# A nanobody against a Parcubacteria acylphosphatase

The target is an acylphosphatase from the Parcubacteria group, a member of an enzyme family that hydrolyses acyl phosphates.

Target sequence: MPRAHSKVALRVVRNDESRVRFPVSPQKMPKHLNILISGAVQGVFFRAHAKKKADELGITGFVMNQRDRRVYIEAEGPAGALQQLVDWCKEGPDSAEVSSVEIKEGKVVNFSDFQIKY

The binder is a 122-residue nanobody, numbered sequentially along its chain rather than by an antibody scheme.

Starting design: QVQLQESGGGLVQAGGSLRLSCAVSGSLSNFIFMGWYRQAPGKQREFVASIEKKGKTFYRDSVKGRFTISRDNAKNTVYLQMNSLKPEDTAVYYCNAIAENEDGDDDGDEYWGQGTQVTVSS

Computed backbone of the complex, before any changes:
């Protein structure tokens, strides 16, 4: 699958009705987060679950295991979606024991999809 | 070697239904996730639905209540039942899987089918 620059999907703002009509974020500009997850987080399918969660949220980037037993994610998307991913990372999959999640903002590089790196 | 083969696409009027099938070589018990993505012309591929090994399902918000993902282990097949179809559902639909790999880590190997066209006329 060739990489392509993604178009930001227009999200509509919901009023008190059950519809989303306008962007939730005023800028629609994606943010880039570097996320470092510590704990008992390898060997528990963290990367597979992270990929699926990111895809569900429309987040691009990648997830990888690090040699020091941490999991590392770079994620790009709307701020609200990224917050949901970060919140998920604090729990992880059922078998994980997450001890900390460190977050740093980075420069947007415009990933085209979300990948597991090996 | 895992192979995924989609079928069931076609042309349908708005409001109609289609059922997509994904025939899987190998055992479904080796998969962490099975699912469906779609790609309309000129757009990025987007998530539609997935089912995890234990049976929990996940859906894109715009298809919730209209689409249902399921699997049949006896037939080694994953399905996407698509009801109340809209013109904006027009896309190539791809079966996707993430499977456990042999190397002992939780890397997961990702597999894609070749796609089946769904066209919803207004």
């Amino acid at each position: 699958m060739p990489r392509a620059h993604s178009k930001v999907a227009l999200r509509v703002v919901r009023n008190d009705e059950s519809r989303v009509r306008f962007p939730v974020s005023p800028q629609k500009m994606p943010k880039h987060l570097n996320i470092l997850i510590s704990g008992a987080v390898q060997g528990v399918f963290f990367r597979a679950h992270a990929k699926k969660k990111a895809d569900e949220l429309g987040i691009t980037g990648f997830v990888m295991n690090q040699r020091d037993r941490r999991v590392y994610i770079e994620a790009e998307g709307p701020a609200g979606a990224l917050q949901q991913l970060v919140d998920w990372c604090k729990e992880g999959p059922d078998s994980a024991e997450v001890s900390s999640v460190e977050i740093k903002e980075g420069k947007v590089v415009n990933f085209s999809d979300f990948q597991i790196k090996y | 070697q895992v192979q995924l083969q989609e079928s069931g696409g076609g042309l349908v009027q708005a409001g109609g239904s289609l059922r997509l099938s994904c025939a899987v070589s190998g055992s479904l018990s080796n998969f962490i996730f099975m699912g469906w993505y779609r790609q309309a012309p000129g757009k990025q591929r987007e998530f539609v639905a997935s089912i995890e090994k234990k049976g929990k399902t996940f859906y894109r918000d715009s298809v919730k209540g209209r689409f249902t993902i399921s699997r049949d282990n006896a037939k080694n097949t994953v399905y996407l039942q698509m009801n109340s179809l809209k013109p904006e559902d027009t896309a190539v639909y791809y079966c996707n899987a993430i499977a456990e790999n042999e190397d002992g880590d939780d890397d997961g190997d990702e597999y894609w089918g070749q796609g089946t066209q769904v066209t919803v006329s207004s």

The site centres on a target helix bearing R47, A48, H49, K51, K52, D55 and E56. It extends to the preceding loop, G43 to F45, and to Y118 at the target's C-terminus. All structures and binding effects described here are computed predictions, not measurements. Each design makes one substitution in the current lead, the best design so far.

## CDR1 and CDR3 around the target helix

The first design is F33L, in CDR1, where the phenylalanine rests against target H49 and K52. All told, the variant is predicted to bind much more weakly than the starting design. It has no reliable pose, so its contacts cannot be read. Leucine is hydrophobic too, but may lack the broad, flat face needed to cover this part of the helix.

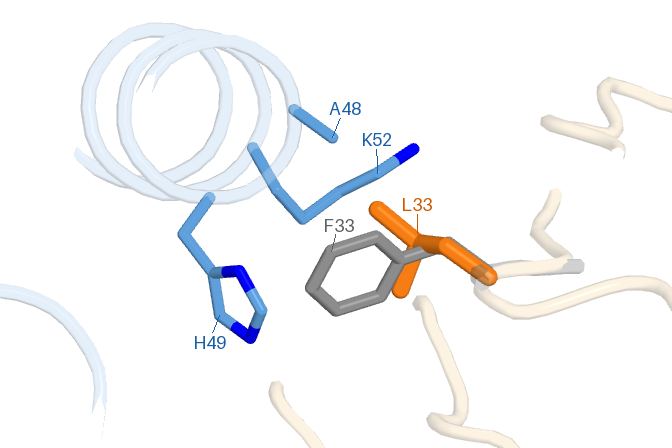
F33L laid onto the starting design's pose near target A48, H49 and K52, with the old side chain gray, the new one orange and target residues blue. These views use one predicted model apiece and draw its polar contacts as dashes; only those that persist from model to model count as bonds in the text.

N101L replaces a CDR3 asparagine that has no lasting contact with the target. With this substitution, predicted binding comes out stronger than for the starting design. The leucine makes no lasting contact either, so the interface does not explain the gain. N101L is carried forward as the current lead.

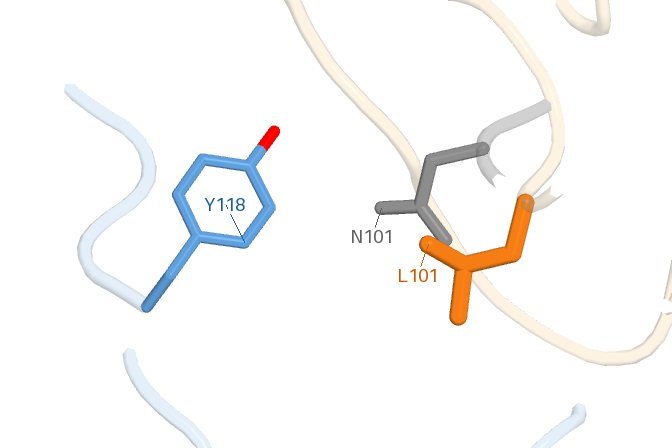
N101L, shown with target Y118.

F33L is now made in the N101L background, where F33 lies against target A48, H49 and K52. It likely makes the nanobody a far looser binder than the current lead. Again no dependable pose emerges, which suggests that the need for phenylalanine holds in both backgrounds.

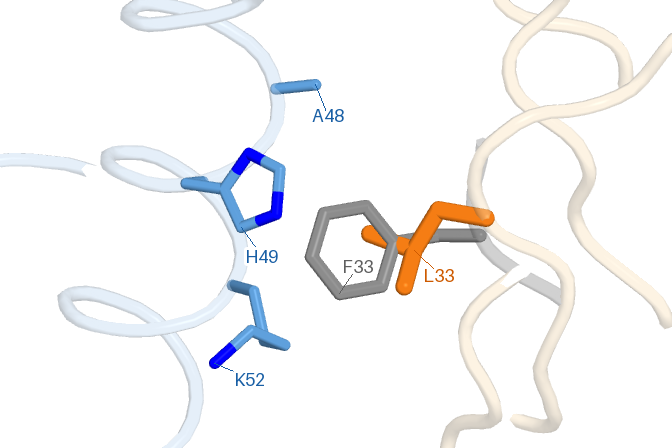
F33L, shown with target A48, H49 and K52.

E52D shortens a CDR2 glutamate that hydrogen-bonds to target H49. It leaves the predicted hold on the target looser than that of the current lead. The aspartate keeps no stable contact, although binder K54 gains a salt bridge to target D94. With one methylene fewer, the carboxylate probably falls short of the histidine.

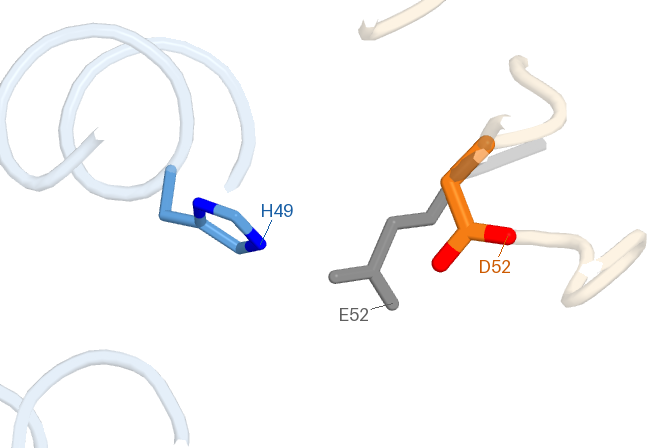
E52D, shown with target H49.

E110D makes the same shortening in CDR3, where the glutamate lies along target K51 and forms a salt bridge with it. Judged against the current lead, the variant's modelled hold is much looser. The aspartate only grazes K51, and binder I98 loses its contact with target K52. The charge is unchanged, so reach appears to matter here.

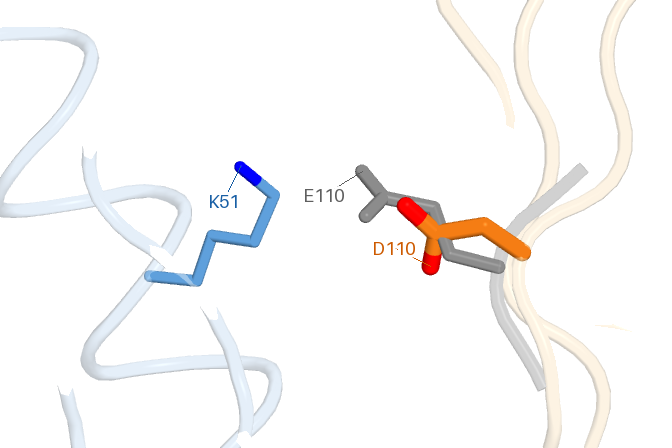
E110D, shown with target K51.

G108D adds an acidic side chain to a CDR3 glycine whose backbone hydrogen-bonds to target Y118. Its predicted effect is to reduce binding sharply relative to the current lead. The model finds no trustworthy pose. Glycine can adopt backbone angles that other residues disfavor, and the loop may depend on that freedom.

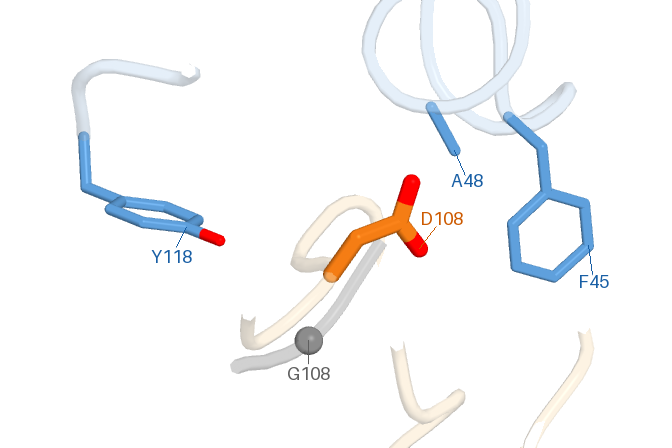
G108D, shown with target F45, A48 and Y118.

## CDR2 and the far end of the helix

F58L changes a CDR2 phenylalanine that sits against target E56. All told, the variant is predicted to bind more strongly than the current lead. The leucine touches both target K52 and E56, so the smaller, branched side chain may fit better against their aliphatic stems. The gain comes even though binder D61 now lies near the like charge of target E56. The current lead becomes N101L/F58L.

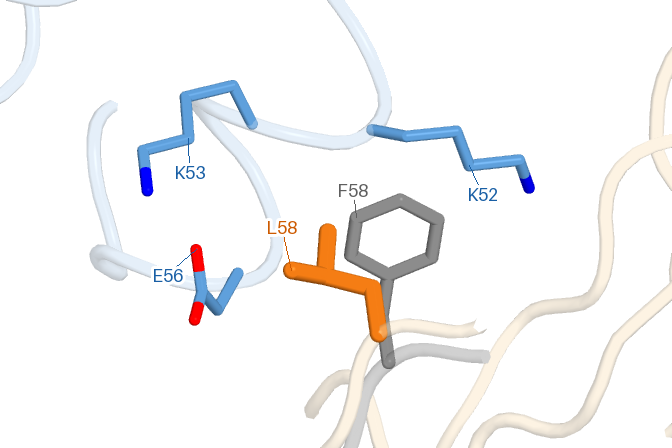
F58L, shown with target K52, K53 and E56.

K56P replaces a CDR2 lysine that forms a salt bridge with target D94. With proline, computed binding comes out much weaker than for the current lead. The new residue has no persistent contact. Binder I32 and E52 stop packing against target H49, and binder S50 leaves target K52, though binder D107 gains a hydrogen bond to the target F45 backbone. Besides removing the charge, proline probably distorts CDR2 and shifts its neighbours.

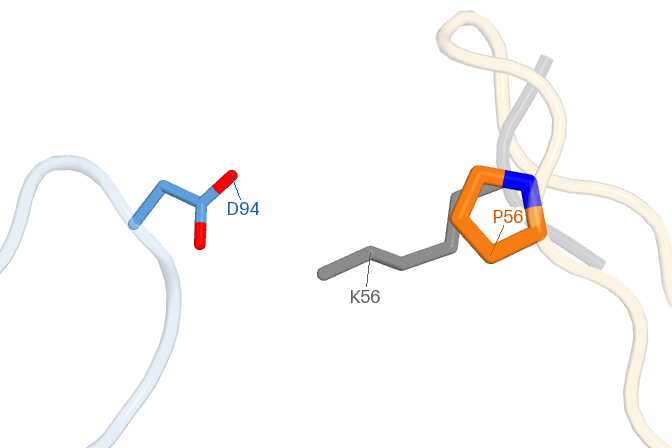
K56P, shown with target D94.

## The target's basic side chains and G43 loop

E110L puts a hydrophobic residue in place of the binder glutamate that pairs with target K51. It likely makes the nanobody a much looser binder than the current lead. No pose can be assigned with confidence. Taken with E110D, this suggests that the position needs both a negative charge and the length to deliver it.

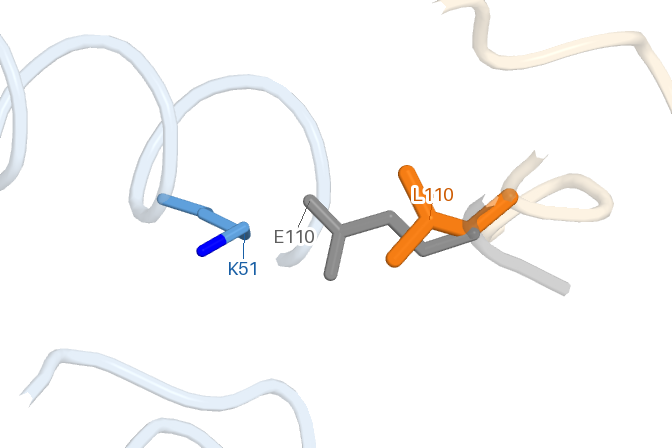
E110L, shown with target K51.

D106T alters a CDR3 aspartate that rests on target G43, hydrogen-bonds to the backbone of target G43 and F45 and to N65, and forms a salt bridge with R47. The substitution leaves the predicted hold looser than that of the current lead. Threonine merely brushes target F45 and R47. A carboxylate suits backbone amides beside an arginine, much as a phosphate would, and a neutral hydroxyl seems a poor replacement.

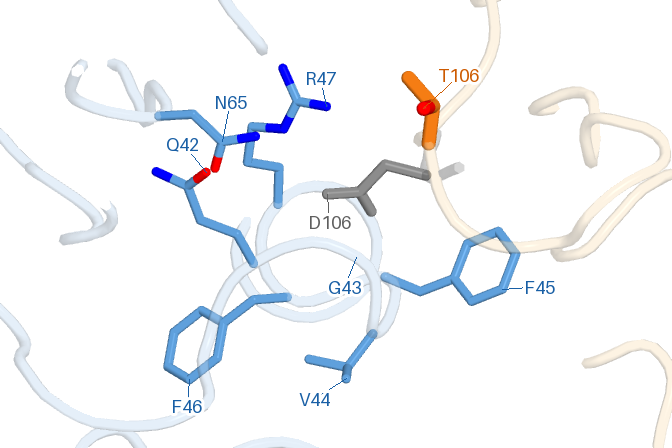
D106T, shown with target G43, V44, F45, R47 and N65.

## The middle of the helix and the target's C-terminus

F33Q puts a polar amide where the binder's ring covers target A48, H49 and K52. Judged against the current lead, the variant's predicted hold is far looser. Its placement on the target is uncertain. Glutamine can form hydrogen bonds, but presumably cannot supply the ring's flat, nonpolar surface.

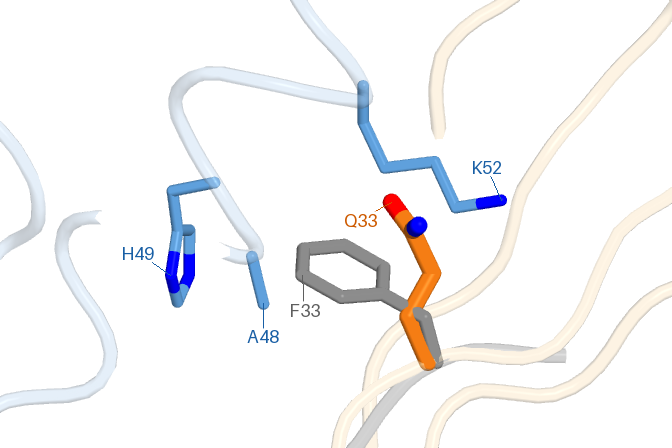
F33Q laid onto the current lead's pose, with target A48, H49 and K52.

G108R places a long, basic side chain on the binder glycine whose backbone bonds to target Y118. The computed effect is a large reduction in binding relative to the current lead. Arginine keeps that bond and also leans on Y118. However, binder D106 loses its hydrogen bond to the target G43 backbone, binder E52 stops packing against target H49, and binder D61 moves away from target E56. Since both charges fare badly at position 108, having a side chain at all may be what disturbs the loop.

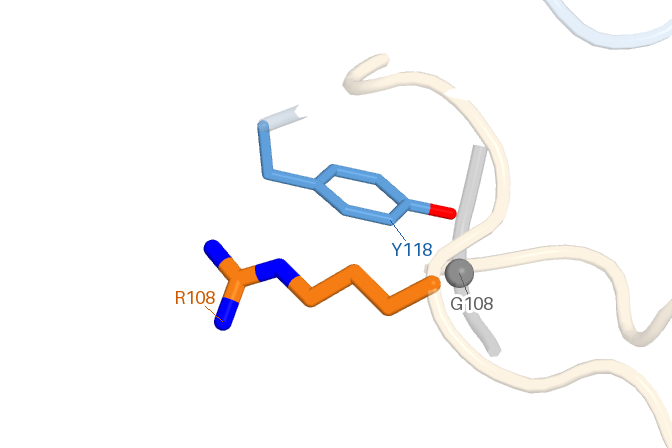
G108R, shown with target Y118.

I98A trims a CDR3 isoleucine that fits against target A48 and K52. All told, the variant is predicted to bind much more weakly than the current lead. Alanine makes no consistent contact, and binder I32 and E52 both lose hold of target H49. The isoleucine's bulk probably fills space over the helix and helps seat the other loops.

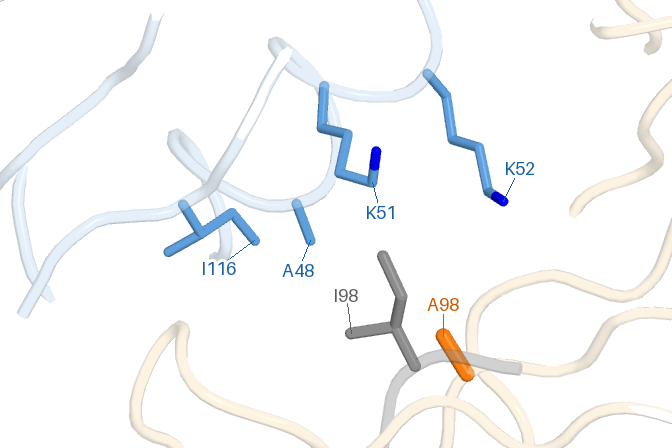
I98A, shown with target A48, K51, K52 and I116.

E52Y swaps in an aromatic ring for the binder glutamate that touches and hydrogen-bonds to target H49. With tyrosine, predicted binding comes out far weaker than for the current lead. The complex has no well-defined pose. If aspartate is too short here, tyrosine may be too bulky and rigid to present a polar group to the histidine.

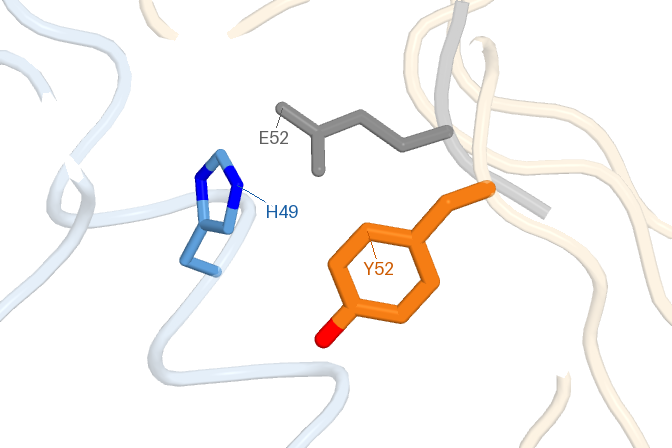
E52Y, shown with target H49.

D107Y replaces a CDR3 aspartate nestled against target F45, R47 and A48, which hydrogen-bonds to the backbone of R47 and A48 and forms a salt bridge with R47. It likely makes the nanobody a far looser binder than the current lead. Tyrosine lies against target Y118 instead. Binder D106 gains packing on target R47, but binder G108 loses its bond to target Y118 and binder E110 no longer packs against target K51. The aspartate appears to cap the start of the target helix, where free backbone amides favor a small anion.

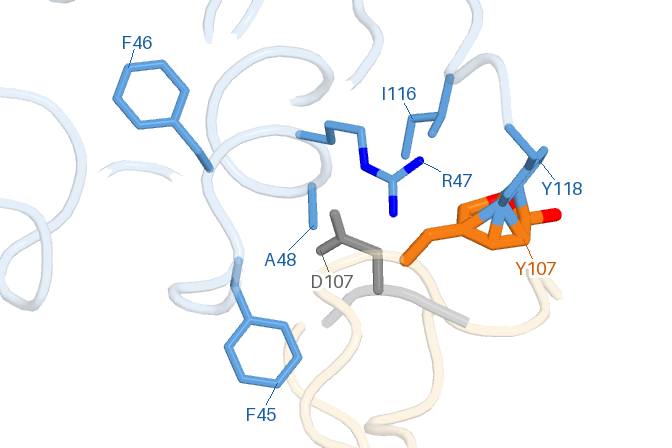
D107Y, shown with target F45, F46, R47, A48, I116 and Y118.

F33W enlarges the binder ring that lies over target A48, H49 and K52. It leaves the modelled hold much looser than that of the current lead. No convincing pose is found. Aromatic character alone is apparently not enough, and the indole may be too large for the space.

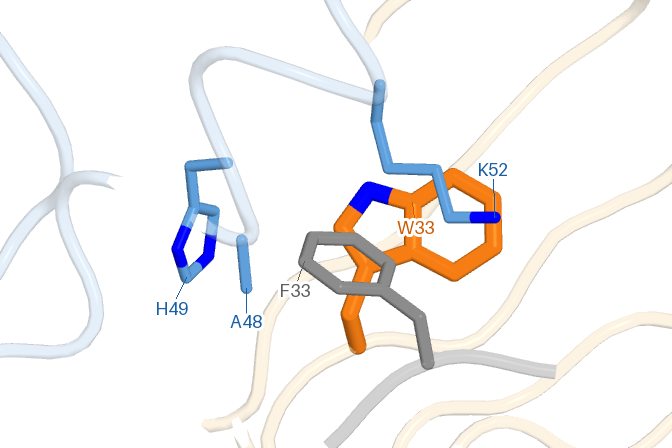
F33W, shown with target A48, H49 and K52.

## The rim and centre of the interface

S29F changes a CDR1 serine with no regular contact with the target. Judged against the current lead, the variant's predicted hold is neither firmer nor looser. The phenylalanine finds no partner, probably because it sits too far from the target. Binder L58 and D61 both draw away from target E56, with no evident net effect. The serine is kept.

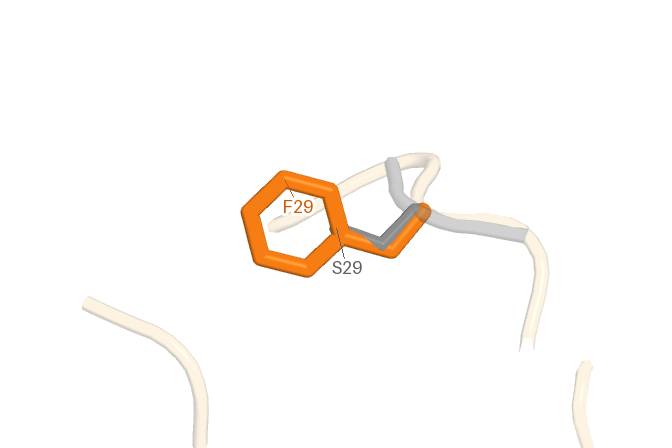
S29F, with no target residue close enough to be drawn.

D109P replaces a CDR3 aspartate that only skims target Y118. Its predicted effect is to improve binding relative to the current lead. Proline touches Y118 just as lightly, so contacts do not account for the gain. It may stiffen the loop between binder G108 and E110 in a useful shape. The current lead becomes N101L/F58L/D109P.

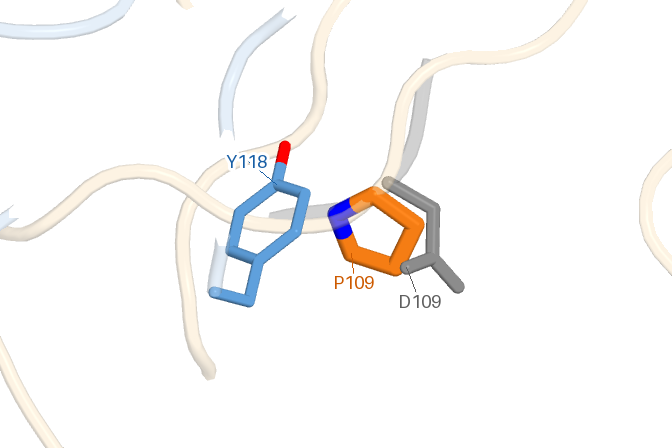
D109P, shown with target Y118.

F33D puts a carboxylate in place of the binder ring over target A48, H49 and K52. All told, the variant is predicted to bind far more weakly than the current lead. The aspartate does touch target K52 and forms a salt bridge with it. However, binder I32 shifts from target H49 to A48, and binder S50 loses target K52. The ion pair apparently cannot replace the shape and surface of phenylalanine, which also outperforms leucine, glutamine and tryptophan.

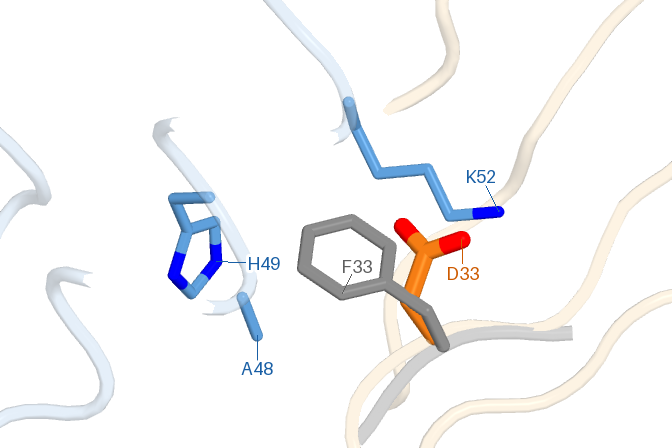
F33D, shown with target A48, H49 and K52.

## What the target wants from a binder

The best design overall is N101L/F58L/D109P. It has a confidently modelled interface and is predicted to bind much more strongly than the starting design.

Final sequence: QVQLQESGGGLVQAGGSLRLSCAVSGSLSNFIFMGWYRQAPGKQREFVASIEKKGKTLYRDSVKGRFTISRDNAKNTVYLQMNSLKPEDTAVYYCNAIAELEDGDDDGPEYWGQGTQVTVSS

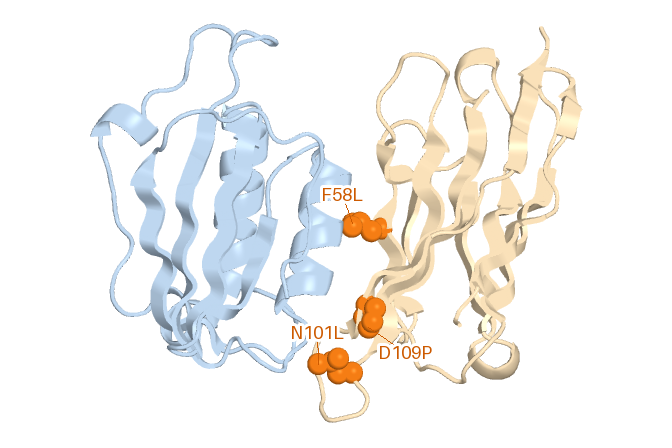
The whole final complex, with the target pale blue, the binder pale orange and side chains that differ from the start as orange spheres.

The predictions favor a closely fitted nonpolar centre, with binder F33 and I98 covering the target helix around A48 and K52. Around it they favor acids of particular lengths: binder aspartates 106 and 107 at target R47 and the nearby backbone, glutamate 110 for target K51, and glutamate 52 for target H49. Glycine is preferred at binder position 108, and lysine over proline at 56. Binder Y37 and N96 also hydrogen-bond to target K52, and binder F47 rests on target D55 and E56, but these positions are untested.

The predicted gains lie at the edges: leucine at binder position 58, against target K52 and E56, and leucine at 101 and proline at 109, which make little or no contact. The predictions argue against resizing the central hydrophobic residues, shortening or replacing the contacting acids, and trading a close fit for a new salt bridge or aromatic contact.